Client: The target is a magnesium transporter, possibly just one domain of it: MSTTILSITVRRLIAERDVAGLRSQLLQHGPVMFARALSLGSPRVVADALSLLPISERINVLRHLPHPLRDAMKPLCTGGSQRLRLQPWSPAVLALRSA

The starting design is a 78-residue minibinder: NIHTKPEAEAAIKKQFALLEKAETDKNKWKARLEILIILKEFLSGDELERVASEFLSLIDADDYKGARKFILKVMKAQ

The predicted pose of the binder on its target:
């Protein structure tokens, strides 16, 4: 499986707001590979993808992101996503430790 | 394979035409992904990853003419 193709697939699914499609890709590839594919994108891409996921799946993926990327994406989650009309993350989720 | 080589080249050119006209991120990424799905019919896993990575790199650099030229060159070599 091409990690780059998965990354581009995720970007399409975010643009479509296709939550079911994102969850299907996460289930199919697992949280480690999904996080790796997100890591090819910008912090905004990562924030948008995780914000569309249910909170338990969001946490499972977040644990596998490189620390610099987690630090860069966190400010983007406190204000939500105006482009995707998504709500801010809770402080508890933003403070979650790495796996 | 679903496409012959000439059909794949034509389909890829159509996707680049759609990409040029695309007004939304949704339509832009849809066309880019379709190009790689077509190429997947002709490339091995390692070659596909290398081509997809270069394509994405050119897109991220806003070098869309270079991205088109690169992909069509890859397809022509098949």
């Amino acid at each position: 499986m091409s990690t780059t193709i998965l990354s581009i697939t995720v970007r399409r699914l975010i643009a479509e707001r296709d939550v079911a499609g994102l969850r299907s890709q996460l289930l199919q590839h697992g949280p480690v590979m999904f996080a790796r594919a997100l890591s090819l994108g910008s912090p905004r891409v990562v924030a948008d993808a995780l914000s569309l996921l249910p909170i338990s799946e969001r946490i499972n993926v977040l644990r596998h992101l490189p620390h610099p990327l987690r630090d860069a994406m966190k400010p983007l989650c406190t204000g939500g996503s105006q482009r995707l009309r998504l709500q801010p993350w809770s402080p508890a989720v933003l403070a979650l430790r790495s796996a | 394979n679903i496409h012959t080589k000439p059909e794949a080249e034509a389909a890829i050119k159509k996707q680049f035409a759609l990409l040029e006209k695309a007004e939304t991120d949704k339509n832009k990424w849809k066309a880019r992904l379709e190009i790689l799905i077509i190429l997947k019919e002709f490339l091995s896993g390692d070659e596909l990853e290398r081509v997809a990575s270069e394509f994405l790199s050119l897109i991220d650099a806003d070098d869309y003419k270079g991205a088109r030229k690169f992909i069509l060159k890859v397809m022509k070599a098949q």

Which part of the target concerns us?

Consultant: Its N-terminal end. Ser2 lies in a loop, followed by a helical surface with hydrophobic Ile5, Ile8 and Ala15, polar Thr3, Thr4, Ser7 and Thr9, and charged Arg11, Arg12 and Glu16. All structures and effects here come from comparing computed models of the interface, and none is measured. Each candidate is built on the incumbent, the best design so far, and judged against it.

Client: What happens with Lys26 to Phe plus Ala52 to Met?

Consultant: Predicted binding is weaker. These substitutions add hydrophobic bulk to the binder's second and third helices, respectively. Neither the start nor this candidate has a reliable placement on the target, so contacts cannot explain the difference.

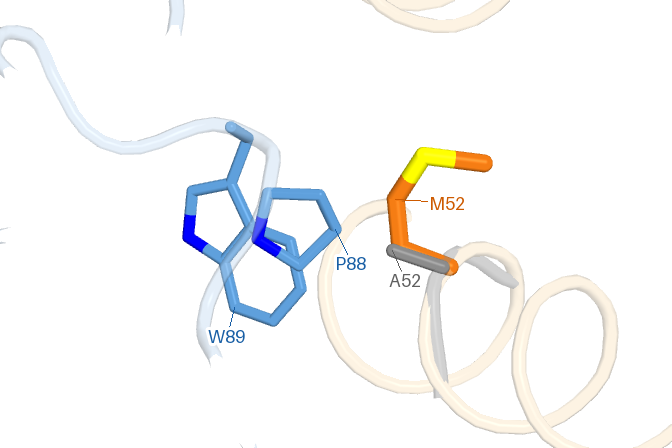
Ala52 to Met, with the old side chain in gray, the new one in orange, and target residues Pro88 and Trp89 in blue. The close-ups each come from a single predicted structure, whose polar contacts are dashed; some don't hold up in repeat predictions, and the text doesn't count them.

Client: And Leu36 to Ser?

Consultant: The calculation disfavors it. A hydrophobic side chain on helix 2 becomes small and polar, but the binder's position remains too uncertain to say why that matters.

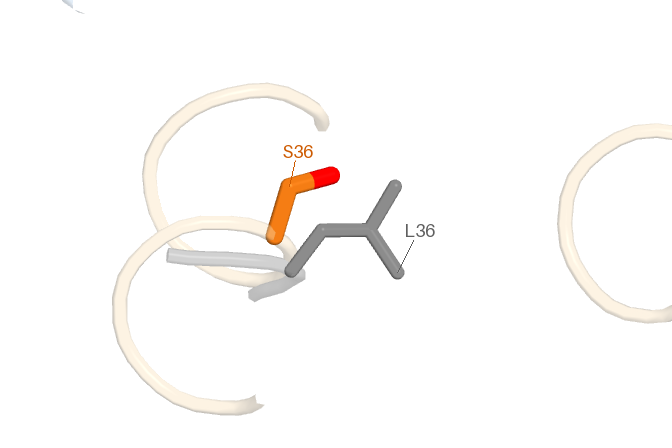
Leu36 to Ser, with no target residue near enough to draw.

Client: What about Lys26 to Asn?

Consultant: It is predicted to bind worse. The substitution shortens the side chain and removes a positive charge, again without a dependable complex to interpret.

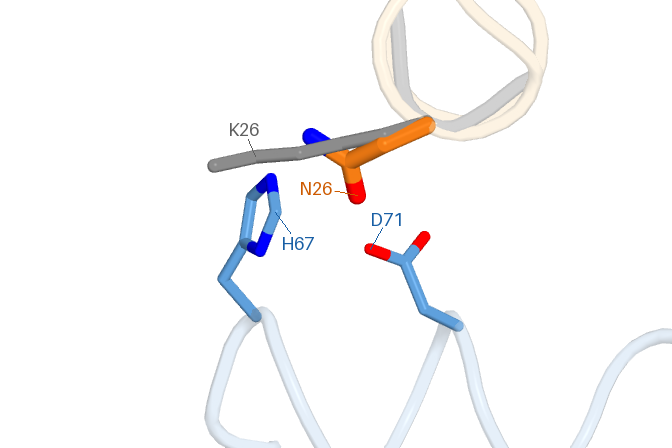
Lys26 to Asn, shown with the target's His67 and Asp71.

Client: How does Glu49 to Asn fare?

Consultant: It is expected to reduce affinity. Helix 3 trades a carboxylate for a shorter, neutral amide, and the docking stays unresolved.

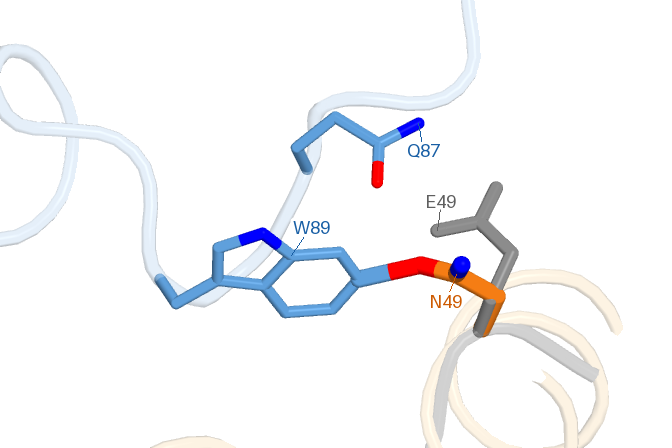
Glu49 to Asn, with target residues Gln87 and Trp89.

Client: Lys30 to Arg?

Consultant: Predicted binding is reduced, even though this helix 2 position keeps its positive charge. No trustworthy contacts account for it.

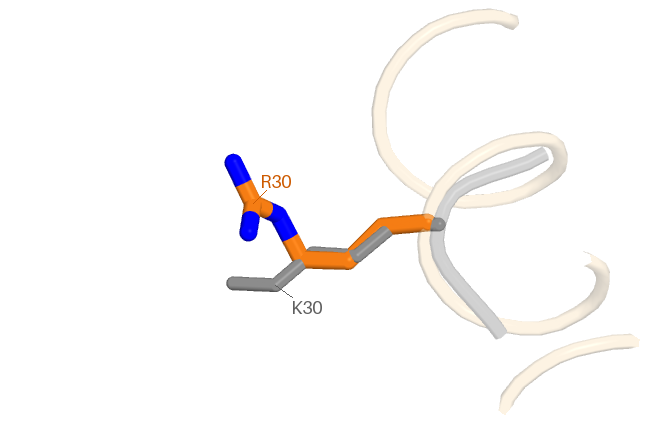
Lys30 to Arg, with no target residue within drawing range.

Client: What does Asp60 to Asn do?

Consultant: This candidate is disfavored too. It removes a negative charge from helix 3 while nearly preserving the shape, but I cannot assign either residue a partner here.

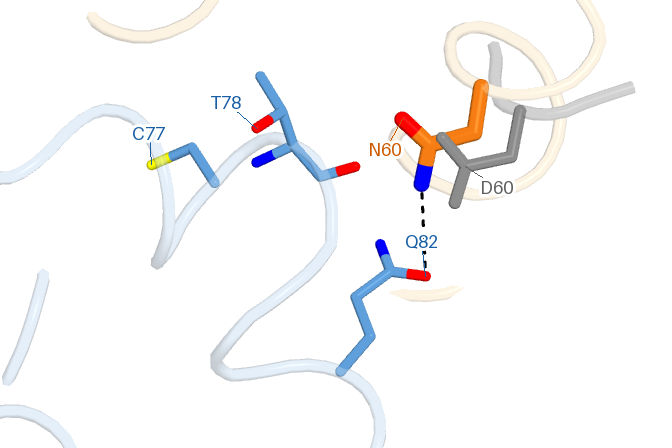
Asp60 to Asn, alongside the target's Cys77, Thr78 and Gln82.

Client: Suppose we combine Trp29 to Gly and Lys30 to Gly.

Consultant: The pair is predicted to bind worse. Adjacent glycines strip away side chains and tend to loosen a helix. That may be the cost, though there is no settled pose to check it against.

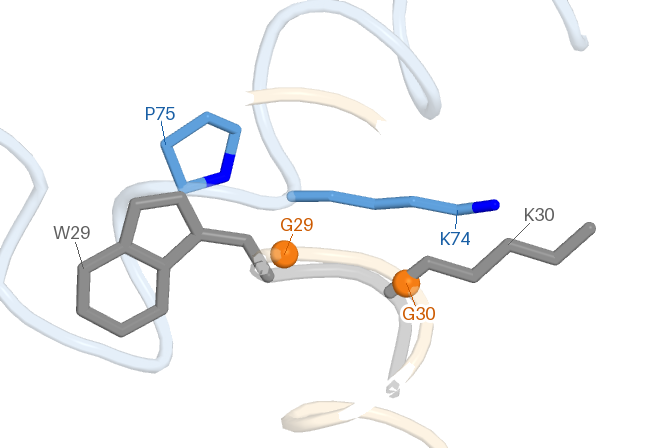
Trp29 to Gly and Lys30 to Gly, with target residues Lys74 and Pro75.

Client: And Asp25 to Ser with Leu36 to Phe?

Consultant: Predicted binding is weaker. Helix 2 loses an acid and gains an aromatic ring. Their effects cannot be separated, and the placement is still doubtful.

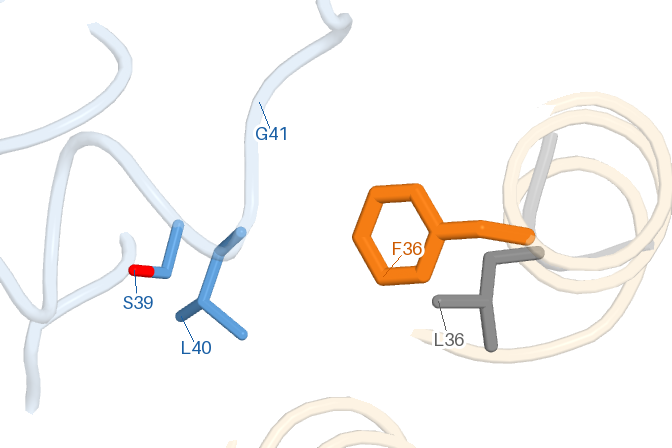
Leu36 to Phe, shown with the target's Ser39, Leu40 and Gly41.

Client: What about Asp60 to Glu?

Consultant: It is expected to reduce affinity. The same charge sits one methylene farther out, and the uncertain complex offers no explanation. The starting design remains the incumbent.

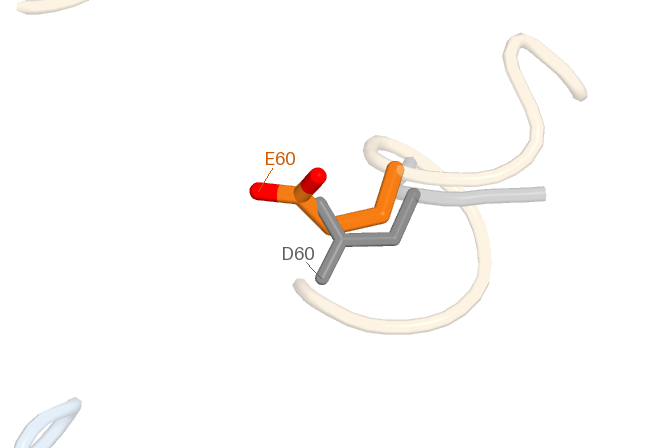
Asp60 to Glu, with no target residue close enough to appear.

Client: How about Arg32 to Val?

Consultant: Predicted binding is far stronger, and this candidate becomes the incumbent. The binder now takes a well-defined position, with Val32 on helix 2 resting against the target's Ile8.

Arginine is long, charged and costly to bury, whereas valine offers a compact hydrocarbon surface that suits an isoleucine. I infer that Arg32 keeps the helices from seating together, although the start has no reliable pose in which to see that. Since this is the only substitution, the gain belongs to it.

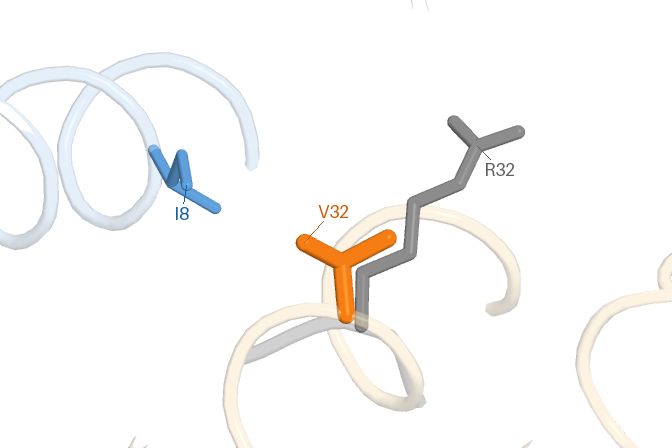
Arg32 to Val, beside the target's Ile8.

Client: With Val32 carried forward, what do Leu33 to Tyr and Leu36 to Ser do together?

Consultant: They are expected to enhance affinity, and both join the incumbent. On helix 2, Leu33 touches the target's Ile8, Thr9 and Arg12, while Tyr33 keeps just Thr9 and Arg12, a more polar patch that can suit a ring bearing a hydroxyl. Leu36 lies against the target's Ile5, whereas Ser36 meets Ile8.

Elsewhere, the binder's Lys40 and Ala52 gain contact with target Ile5, and its Trp29 exchanges target Ile8 for Ala15. A smaller residue at 36 may let the helices settle differently, but neither substitution can take sole credit. Leu36 to Ser is disfavored in the starting design, so its value seems to depend on its neighbors.

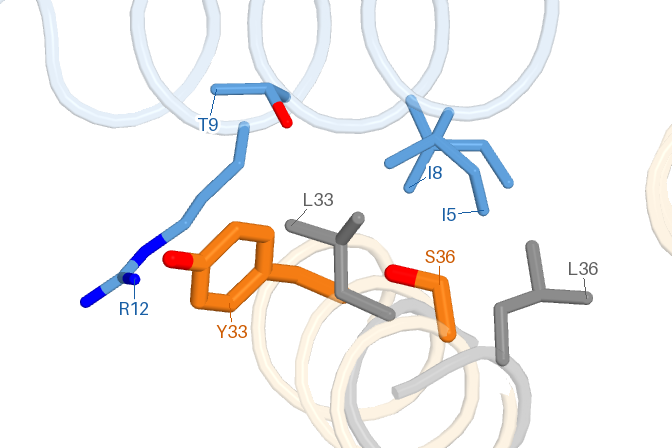
Leu33 to Tyr and Leu36 to Ser, with target residues Ile5, Ile8, Thr9 and Arg12.

Client: What follows from Glu49 to His?

Consultant: The candidate is predicted to bind worse, so Glu49 stays. The glutamate hydrogen-bonds to the target's Ser2 and Thr4 and to the backbone of Thr3 and Thr4. A carboxylate suits the beginning of a helix, where backbone NH groups lack their usual partners.

His49 loses those bonds and lies against the target's Leu40 as the binder shifts. New contacts form, including binder Tyr33 and Ile37 with target Ile5, while others to target Thr9, Ala15 and Glu16 disappear. The glutamate probably helps hold the binder in register.

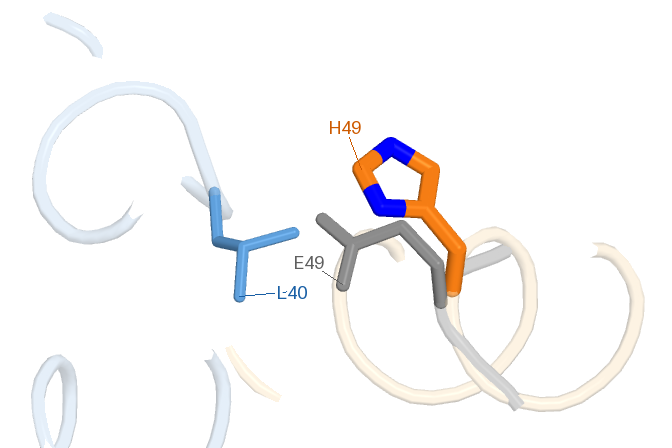
Glu49 to His, shown with the target's Leu40.

Client: And Tyr33 to Asp?

Consultant: Predicted binding is essentially unchanged, and the incumbent keeps Tyr33. Like tyrosine, aspartate contacts the target's Thr9 and Arg12. It also touches Ile8, hydrogen-bonds to Thr9 and forms a salt bridge with Arg12. Those additions may be offset by losing the ring and by stripping water from a charge. Extra polar bonds need not bring a net gain.

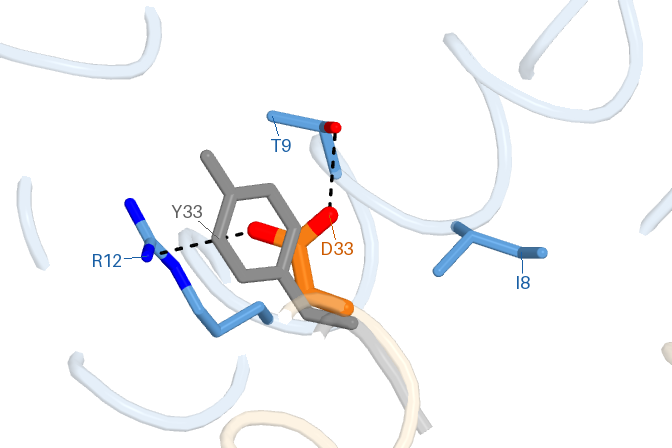
Tyr33 to Asp, with target residues Ile8, Thr9 and Arg12.

Client: What about Asn1 to Met together with Ser36 to Leu?

Consultant: The calculation disfavors the pair, and neither is kept. Binder position 1 is in a loop and makes no consistent contact with either side chain. Leu36 reaches the target's Ile5 as well as the Ile8 that serine touches. However, binder Val32 loses Ile8, and Glu49 loses its bonds to the backbone of target Thr3 and Thr4.

Leucine may act as a wedge, gaining a contact while holding other residues away. It is the likelier cause, though the paired substitution leaves some doubt.

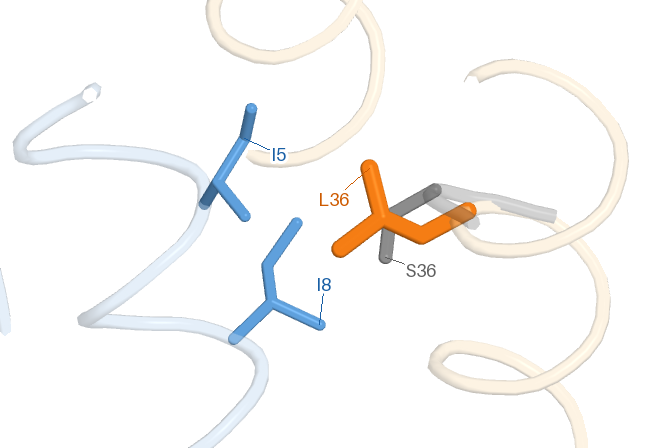
Ser36 to Leu, beside the target's Ile5 and Ile8.

Client: How do Tyr33 to Leu and Ala52 to Met fare?

Consultant: Predicted binding is reduced, so the incumbent stands. Leu33 sits against the target's Ile5 and Ile8 instead of Thr9 and Arg12. On helix 3, Ala52 touches target Thr4 and Ile5, but Met52 retains only Thr4.

The binder moves, and its Lys26, Trp29 and Ser36 lose target Glu16, Ala15 and Ile8, respectively. New interactions, including hydrogen bonds from binder Lys40 to target Ser2 and from binder Asp60 to the backbone of target Ser42, apparently fail to compensate. Methionine may be too large for alanine's space, but either substitution could contribute.

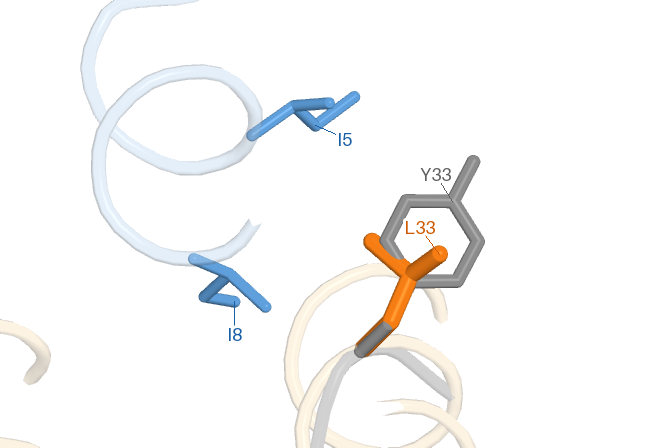
Tyr33 to Leu, with target residues Ile5 and Ile8.

Client: And Lys26 to Leu with Leu48 to Ile?

Consultant: Expected affinity is about the same, and neither is adopted. Leu26 keeps lysine's contact with the target's Glu16 and adds Ala15. On helix 3, Ile48 keeps target Ile5 but gives up Ser2. The binder's Trp29 gains target Ile8, while its Lys40 and Phe55 lose Ile5 and Ile8, respectively. This looks like packing redistributed without a net benefit.

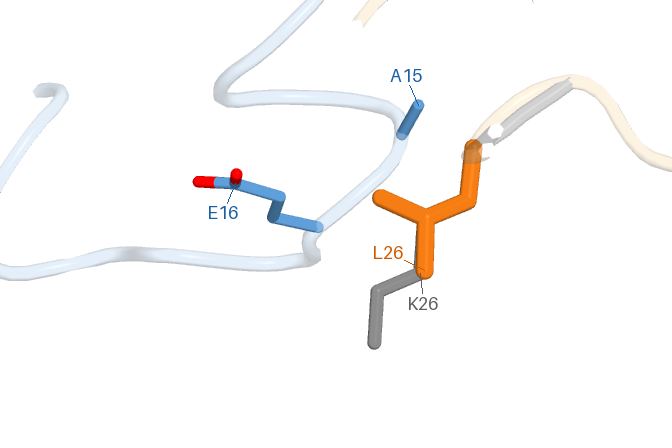
Lys26 to Leu, alongside the target's Ala15 and Glu16.

Client: What does Leu56 to Pro do?

Consultant: It is predicted to bind far worse, and Leu56 stays. From helix 3, leucine spans the target's Thr4, Ile8 and Arg11, which lie on successive turns of one helical face. With proline, the binder no longer has a reliable placement. Proline lacks both leucine's reach and the backbone NH needed for helical hydrogen bonding, so it probably damages the packing and the helix supporting it.

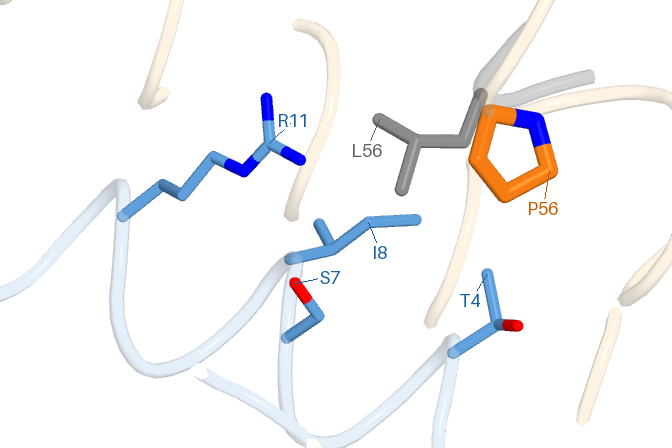
Leu56 to Pro, overlaid on the incumbent's pose with target residues Thr4, Ser7, Ile8 and Arg11.

Client: What about Pro6 to Ala plus Asp25 to Ala?

Consultant: The calculation shows no real preference, so the incumbent is retained. Binder position 6, in helix 1, has no persistent target contact before or after. Position 25 only grazes the target's Ala15, whether aspartate or alanine. Both seem too peripheral for these substitutions to matter.

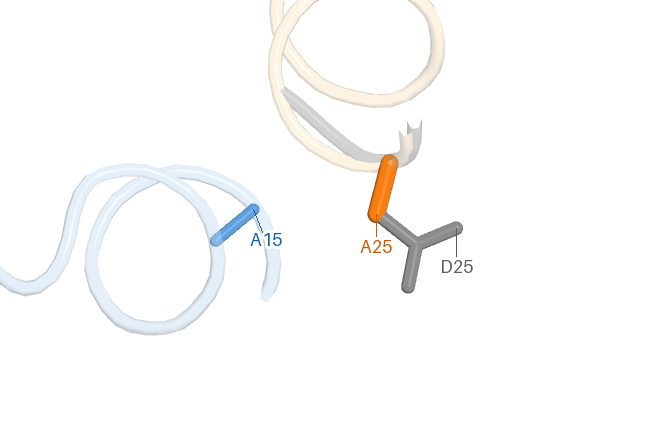
Asp25 to Ala, shown with the target's Ala15.

Client: And Lys30 to Trp with Asp60 to Trp?

Consultant: Predicted binding is much weaker, and neither is carried forward. Lys30 only brushes the target's Arg12, whereas Trp30 lies against Arg12 and Glu16. Asp60, however, has a salt bridge with target Arg11, which Trp60 replaces with glancing contacts to Arg11, Leu40, Gly41 and Val45.

That arginine now pairs with the binder's Asp25 and loses contact with its Leu56. Disrupting the arrangement around Arg11 plausibly outweighs the added aromatic surface, although the effects of the two tryptophans are not isolated.

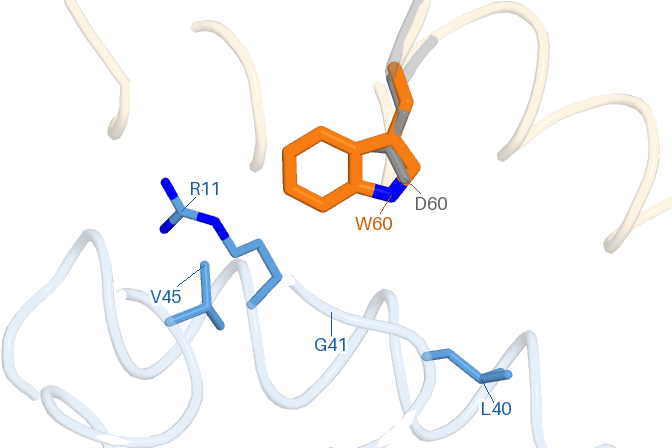
Asp60 to Trp, with target residues Arg11, Leu40, Gly41 and Val45.

Client: Which design comes out best overall?

Consultant: The one carrying Arg32 to Val, Leu33 to Tyr and Leu36 to Ser. It has a confidently modelled interface and is predicted to bind far better than the start. Its sequence is: NIHTKPEAEAAIKKQFALLEKAETDKNKWKAVYEISIILKEFLSGDELERVASEFLSLIDADDYKGARKFILKVMKAQ

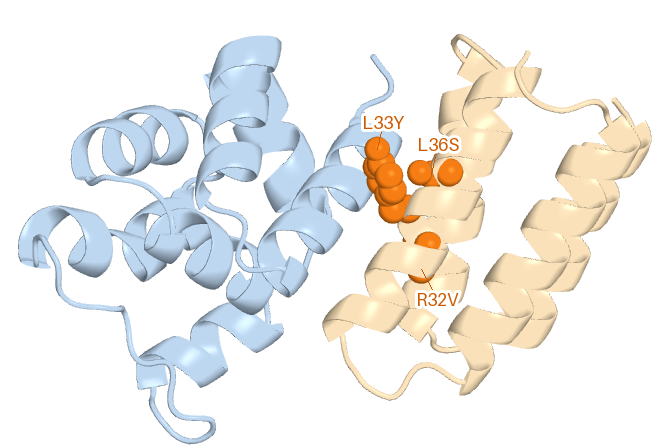
The whole final complex, with the target in pale blue, the binder in pale orange, and the substituted Val32, Tyr33 and Ser36 as orange spheres.

Client: So what does this target want from a binder?

Consultant: The predictions favor close packing of binder helices 2 and 3 around the target's Ile5 and Ile8. Binder Val32, Ser36, Phe55 and Leu56 surround Ile8, while Lys40, Leu48 and Ala52 cover Ile5. The clearest preferences are for compact, hydrophobic valine over arginine at 32 and for leucine over proline at 56. Small side chains also appear favored at 36 and 52, though that evidence comes from paired substitutions.

Around this core, the models favor a glutamate at binder position 49 to hydrogen-bond with the start of the target helix, and probably an aspartate at 60 to pair with target Arg11. Binder Trp29 lays a broad ring across target Arg11, Arg12 and Ala15, with binder Lys26 meeting Glu16 at the edge. Position 33, facing target Thr9 and Arg12, accepts tyrosine or aspartate about equally.

The predictions argue against a long charged residue at 32, proline within the contacting part of helix 3, and trading those two acids for aromatic rings. They also suggest avoiding bulk that gains a local contact while displacing the rest of the interface.